Side-chain requirements of a minibinder against the Cdc25 phosphatase Ibp1

The target was Ibp1, a Cdc25 phosphatase from Zoopagomycota, represented by a sequence that may be a single domain of the protein. Its binding site joined two partly helical segments and combined hydrophobic side chains with several acidic ones.

Target sequence: MASFISAQELAQLVRDPTKTAGTDYLVVDVRDSDFAVGHIPGALNVPAHDMYAKAGSIIDTYSHVPLVVFHCMLSQQRGPKAARIYKETVDGRLKVSAPNDPLFAQSVRVLDRGFGGWVDSFLKTEPNLISNFDQEMWDTL

Starting 72-residue minibinder: NIVSQLKKLRKAEKKNPKELKKEYEKILKKFGKTKEGKEALKIYEEAQKKGDVTYFIINTLKLYRKIKKEQQ

Predicted starting complex, target first:
């Protein structure tokens, strides 16, 4: 079971100009059509229904990244499920990995309250923490 | 006048499934052979297949914006 990370904790990384998405942390946004509303800067969009097919390639590309954060809109179903699938795939890889594989040190978390909580936290005070925000779509949902 | 019908389709989603189907059938009857009508019908049908209201809301808004931009 993946632990949660708060929007405030994750934002410390996202706003930090010395930290790079895909190197120091990775946000995997598992929304599909609702990704168009806006997203966390640097997020990788992998719809949750694709996670079984994509988890391996995510590991191949990002095994060196110390923190991987999954989320959907609310992080109640799609996000936690995707994180479980990813962790199961990681665990399978680690059974046959060299002891010094950086994947052993990778933390997998779920963003508490998802993108909805992120917007609630930052839209008014730190709008640059939200990429491609579409207010009309947001208000219609 | 597909723009007007698309607005009605979007509003009907918030009311109930019977009204939504009624507006869908109006688009099928009046615009079913047009490119824009076919796009609207495809969005409705895919949303019904998925049971996905968010897909419907977002994609009908995208289509509405596309049609309005092309009419300028």

On the target, the site spanned Asp32 to Val37 and Asp134 to Leu141. The starting binder met it mainly through helix 4, with Thr54, Ile57, Ile58, Leu61 and Lys62 lying against the surface and Arg65 forming salt bridges. Each variant was compared with the parent sequence, meaning the best design at that point. All structures and outcomes were computed, and none was tested by experiment.

The first substitution, I57H, replaced a helix 4 isoleucine that rested against target Thr140 and Leu141. Predicted binding was essentially unchanged, and the parent sequence was kept. The histidine only grazed Thr140, but binder Thr54 reached Leu141, and binder Asp52 no longer lay near the like charge of target Asp32. These shifts may have offset the lost packing.

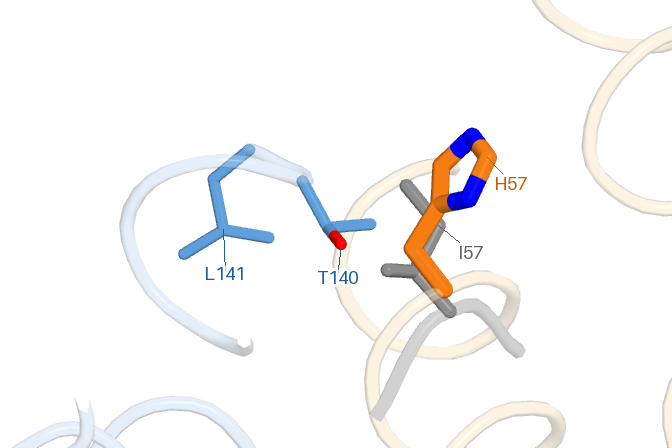
I57H near target Thr140 and Leu141, with the old side chain in gray, the new one in orange and target residues in blue. Here and below, any dashes link polar atoms that lie close in one sampled model; a bond that most other predictions lack is treated as absent in the text.

L61S put a small polar residue where leucine had contacted target Glu136 and Met137. It was predicted to impair binding severely. The binder could not be placed reliably, which suggested that it depended on nonpolar contact with the methionine.

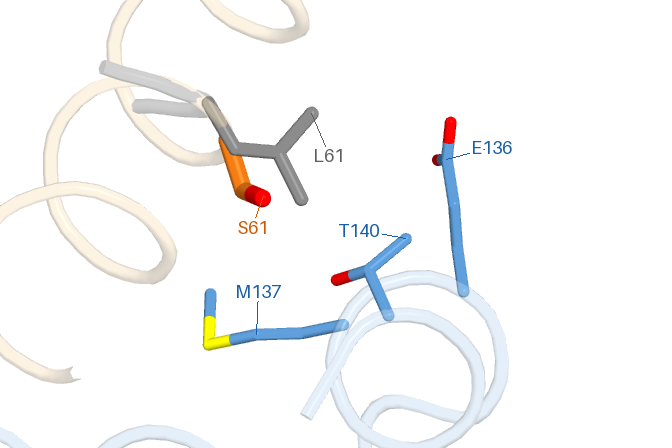
L61S with target Glu136, Met137 and Thr140.

L61R exchanged the same leucine, beside target Glu136 and Met137, for a long cationic residue. A large impairment was again predicted, and the binding mode was uncertain. Any attraction to the glutamate apparently could not replace the hydrophobic fit.

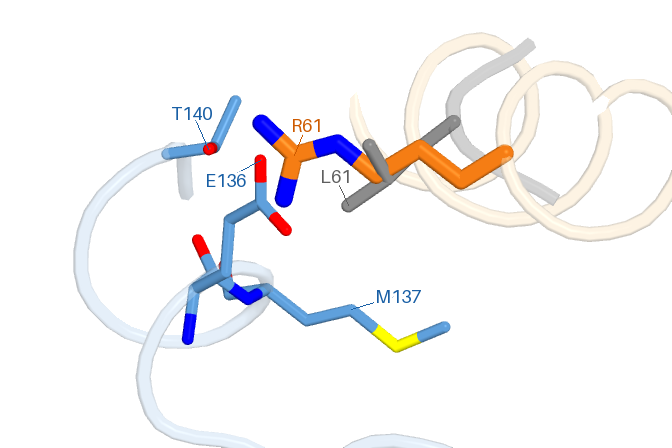
L61R overlaid on the parent pose, with target Glu136, Met137 and Thr140.

The next variant combined I57Y, I58W and L61A. On the target, Ile57 had touched Thr140 and Leu141, Ile58 had touched Ser33, Met137 and Leu141, and Leu61 had touched Glu136 and Met137. Together the substitutions were predicted to impair binding greatly, leaving no dependable complex. Crowding by the rings and a cavity at the alanine were both plausible but could not be separated.

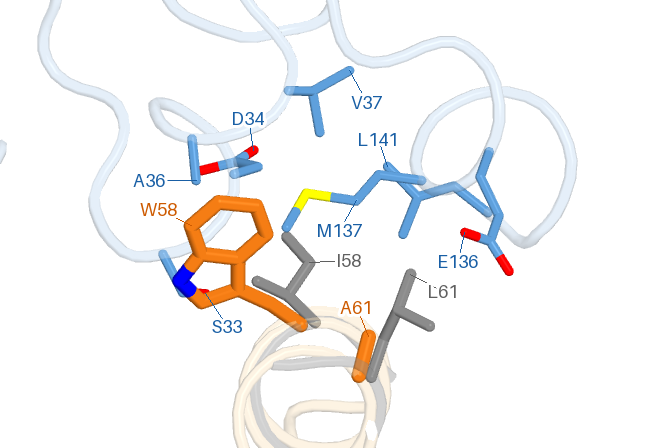
I58W and L61A on the parent pose, with target Ser33, Asp34, Ala36, Val37, Glu136, Met137 and Leu141.

With L61K, lysine took the place of the leucine against target Glu136 and Met137. Predicted binding was sharply impaired, and no credible arrangement emerged. Like serine and arginine, lysine probably brought too much polarity to this position.

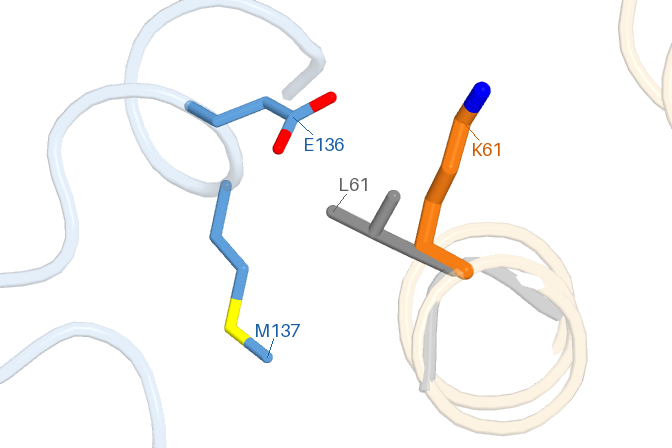
L61K on the parent pose, beside target Glu136 and Met137.

Y55H altered a helix 4 tyrosine in marginal contact with target Ser33. This was predicted to improve binding, and the variant became the parent sequence. The histidine was equally peripheral, but Val3, Leu6 and Lys7 of binder helix 1 gained contacts with target Glu136, Thr140 and Asp139, respectively. Meanwhile, binder Thr54 left target Asp34, and Ile57 left Thr140 and Leu141. The benefit may therefore have come indirectly, from a change in how the binder sat.

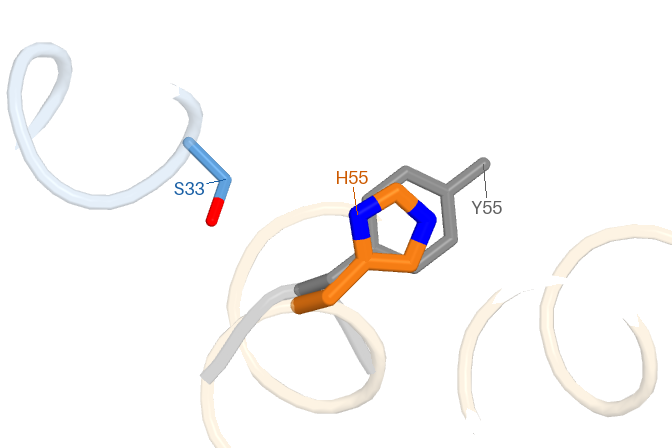
Y55H beside target Ser33.

E13A, H55Y and I58V were then introduced together. Glu13 in helix 1 had no persistent partner, His55 brushed target Ser33, and Ile58 lay against Ser33, Met137 and Leu141. The combination was predicted to impair binding and was discarded. Val58 did not reach Leu141 and the recently gained helix 1 contacts disappeared, although binder Lys14 hydrogen-bonded to the target Thr140 backbone and Thr54 met Ser33 and Asp34. Restoring tyrosine may have undone the earlier shift, but its effect was not isolated.

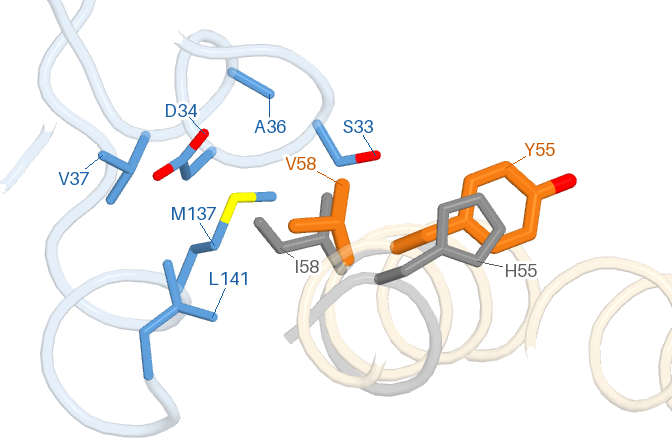
I58V and H55Y with target Ser33, Asp34, Ala36, Val37, Met137 and Leu141.

In helix 3, K50R changed a lysine that made no lasting contact with the target. Predicted binding stayed about level, so lysine was retained. The arginine formed a salt bridge with target Asp32, which was perhaps too exposed to water to add much.

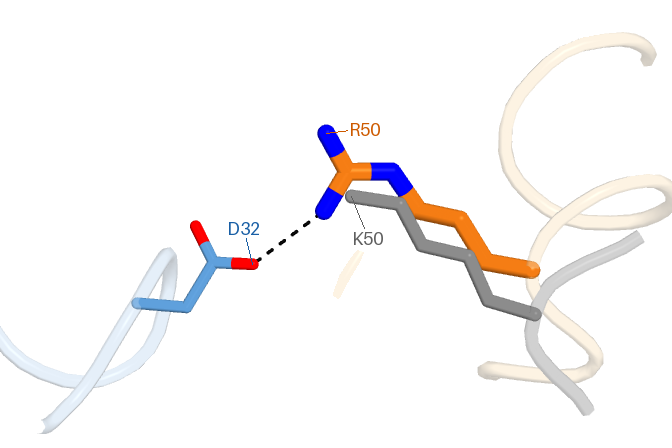
K50R beside target Asp32.

Another variant carried K7H, K62I and R65A. Binder Lys7 had contacted target Asp139 and Thr140, Lys62 had lain against Met137, and Arg65 had formed salt bridges with Asp134 and Glu136. The set was predicted to impair binding heavily, and the binder's position became uncertain. Removing positive charge opposite an acidic surface was a likely cause, though no single substitution could be blamed.

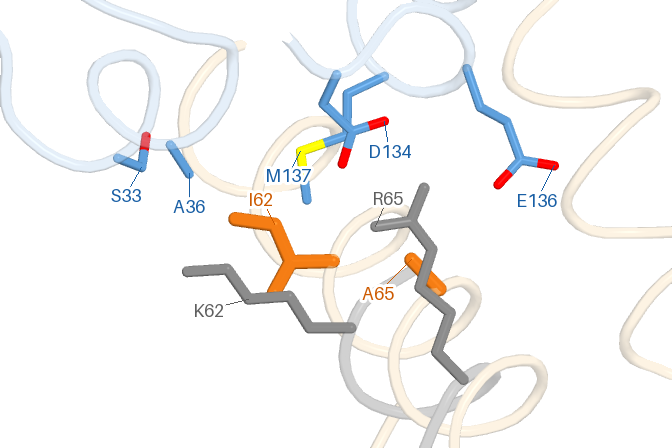
K62I and R65A on the parent pose, with target Ser33, Ala36, Asp134, Glu136 and Met137.

I58H placed an imidazole ring where isoleucine had nestled among target Ser33, Met137 and Leu141. The prediction was for greatly impaired binding, without a trustworthy placement. A flat, polar ring presumably matched this partly hydrophobic surface poorly.

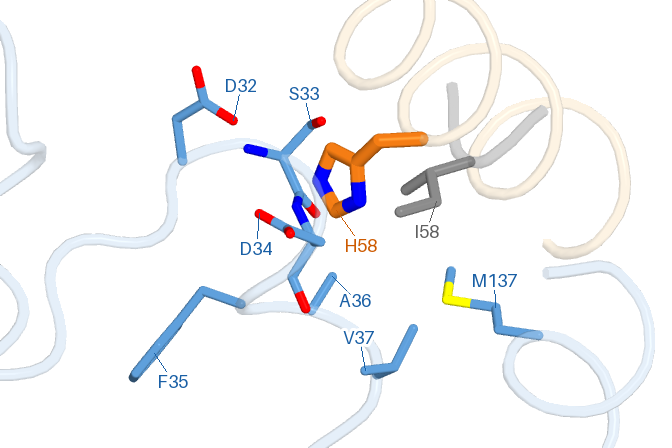
I58H on the parent pose, with target Asp32 through Val37 and Met137.

V3I, H55Y and L61I were made in combination, at residues that had respectively touched target Glu136, skimmed Ser33, and contacted Glu136 and Met137. They were predicted to improve binding, and all were carried forward. Ile3 stayed against Glu136, Tyr55 met Ser33 with packing and a backbone hydrogen bond, and Ile61 covered Met137 and Thr140. Binder Thr54 and Ile57 recovered their original contacts, while Leu6 lost target Thr140 and Lys7 lost Asp139. Isoleucine at position 61 may have seated helix 4 better while preserving hydrophobicity, but the gain belonged to the set.

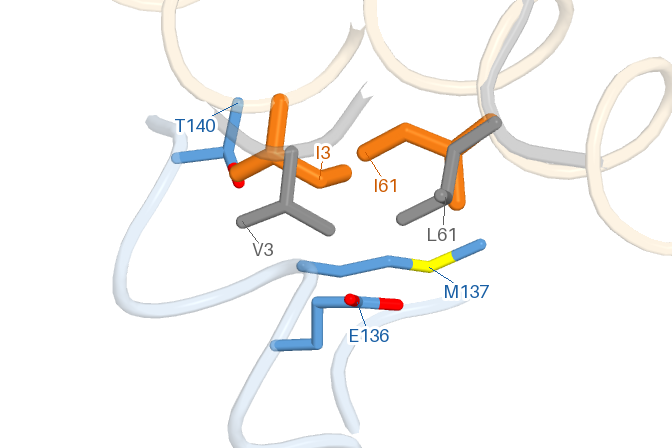
L61I and V3I with target Glu136, Met137 and Thr140.

On this new parent sequence, I58V alone shortened the side chain facing target Ser33, Met137 and Leu141. It made little difference to predicted binding and was not adopted. Valine kept Ser33 and Met137 but lost Leu141, whose backbone gained a hydrogen bond from binder Arg10, and binder Lys62 parted from Met137. A smaller branched aliphatic residue thus seemed adequate.

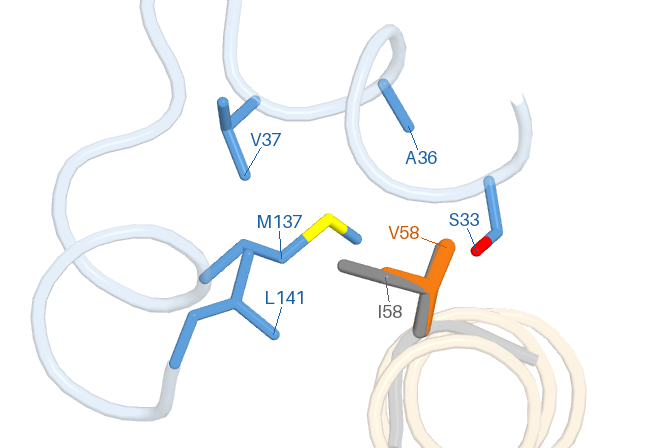
I58V with target Ser33, Ala36, Val37, Met137 and Leu141.

I58S substituted serine for the same isoleucine, in contact with target Ser33, Met137 and Leu141. Binding was predicted to be strongly impaired, and no reliable complex was obtained. Comparison with valine suggested that the position could spare a methyl group but needed a nonpolar side chain.

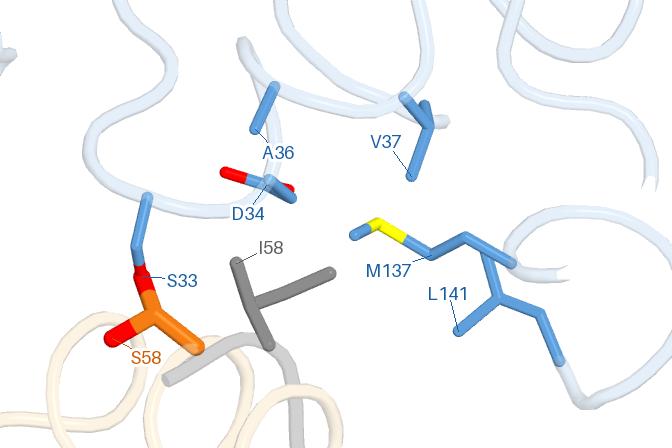
I58S with target Ser33, Asp34, Ala36, Val37, Met137 and Leu141.

G51R added a charged side chain to the loop before helix 4, where glycine had no stable target contact. The substitution was predicted to improve binding and entered the parent sequence. Arg51 found no regular partner either, and binder Tyr55 lost its backbone hydrogen bond to target Ser33, so the contacts did not explain the gain. Longer-range attraction to the acidic site or an altered loop conformation might have contributed.

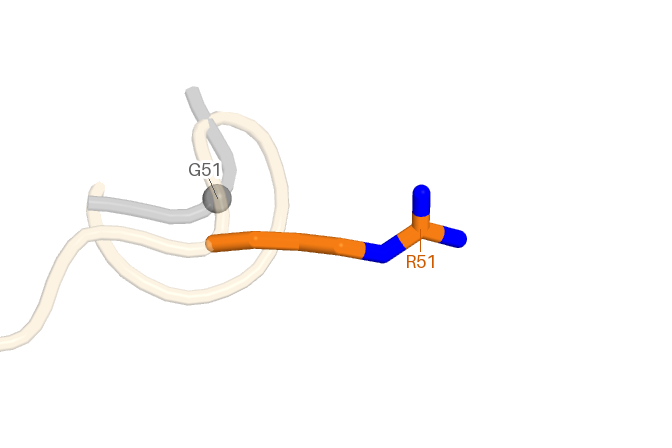
G51R, with no target residue near enough to be drawn.

K7T replaced the helix 1 lysine that leaned on target Thr140. It was predicted to impair binding by a wide margin. Thr7 made no sustained contact and binder Ile3 lost target Glu136, although binder Arg10 and Lys14 now reached Thr140. The length and charge of lysine may have helped to position helix 1.

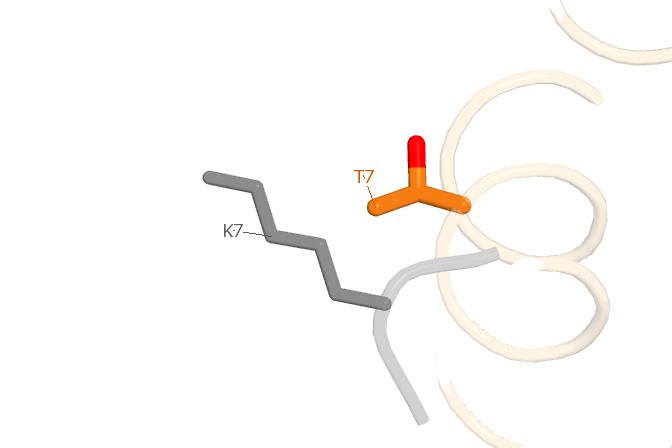
K7T with the old binder laid onto the new pose and no target residue close enough to draw.

Y55R changed the tyrosine that, in this parent sequence, lightly touched target Ser33. Predicted binding was impaired, and tyrosine stayed. Arg55 nevertheless contacted Ser33 and formed a salt bridge with target Asp32, while binder Ile58 gained Asp34. These contacts did not account for the decline, but as with K50R, pairing with Asp32 brought no evident advantage.

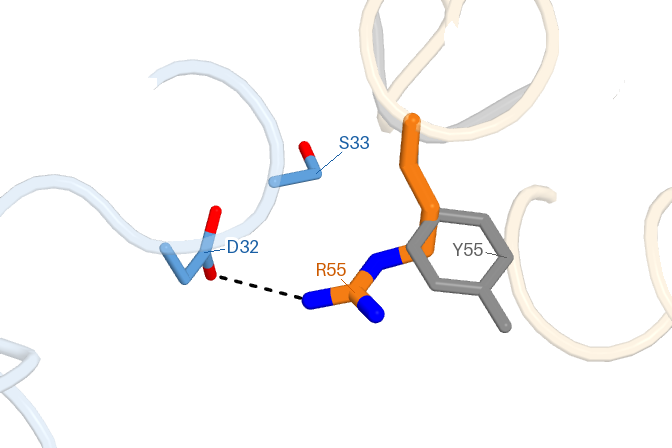
Y55R with target Asp32 and Ser33.

Y55S, I57S and K62H jointly altered helix 4, where Tyr55 had grazed target Ser33, Ile57 had covered Thr140 and Leu141, and Lys62 had adjoined Met137. This variant was predicted to impair binding severely and had no well-defined placement. The combined loss of nonpolar surface was a reasonable explanation, with individual contributions unresolved.

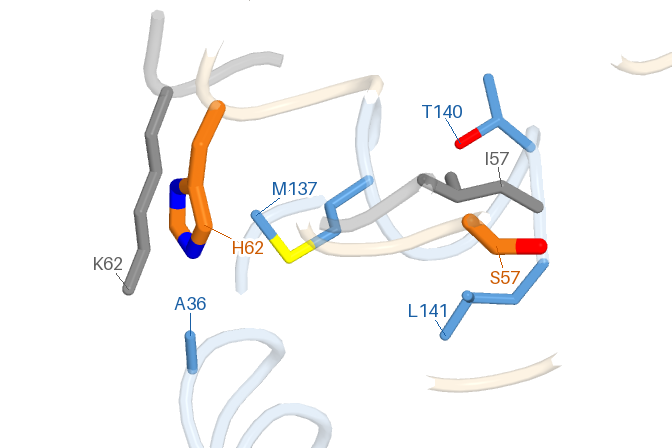
I57S and K62H with target Ala36, Met137, Thr140 and Leu141.

I58F introduced a larger hydrophobic residue at the position touching target Ser33, Met137 and Leu141. A large impairment of binding was predicted. Phenylalanine kept those partners and added Asp34, Ala36 and Val37, and binder Asp52 hydrogen-bonded to Ser33, but binder Ile57 lost Leu141. The ring probably disturbed the fit of helix 4 despite touching more of the target.

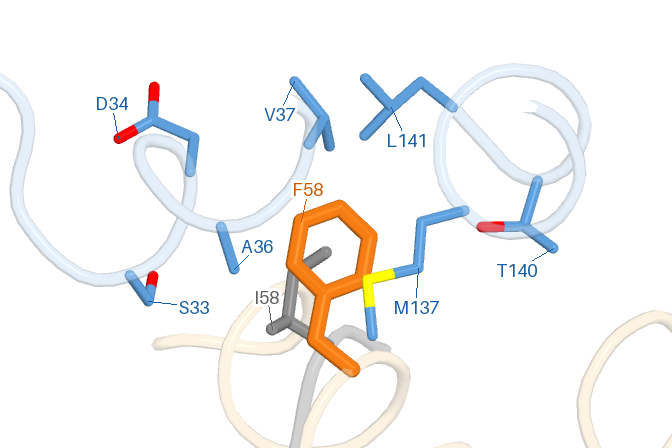
I58F with target Ser33, Asp34, Ala36, Val37, Met137, Thr140 and Leu141.

The best design was therefore the G51R variant, which differed from the start by V3I, G51R and L61I, position 55 having returned to tyrosine. Together these substitutions were predicted to improve binding greatly over the starting design.

Final sequence: NIISQLKKLRKAEKKNPKELKKEYEKILKKFGKTKEGKEALKIYEEAQKKRDVTYFIINTIKLYRKIKKEQQ

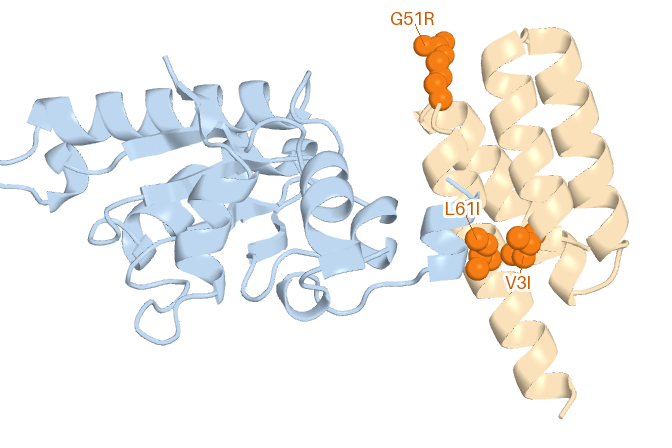
The final complex, with the target in pale blue, the binder in pale orange and side chains that differ from the start as orange spheres.

Overall, the predictions favored a helix presenting compact aliphatic side chains to target Met137, Thr140 and Leu141. Binder position 58 suited isoleucine or valine, whereas serine, histidine and phenylalanine were strongly disfavored. Position 61 suited leucine or, in the combination tested, isoleucine, and did not tolerate serine, lysine or arginine. Thr54 and Ile57 completed this face, with position 57 also accepting histidine.

Around that core, the favored design placed long basic residues: Lys7 against target Thr140, Arg10 at the Leu141 backbone, Lys62 along Met137, and Arg65 paired with Asp134 and Glu136. Of these, only Lys7 was changed alone, and its replacement by threonine was costly. Binder Ile3 added packing against Glu136, and arginine was preferred to glycine at loop position 51 without a stable contact. The predictions gave no reward for new salt bridges to target Asp32, and they argued against stripping away the basic residues or introducing polarity or aromatic bulk at the center of the interface.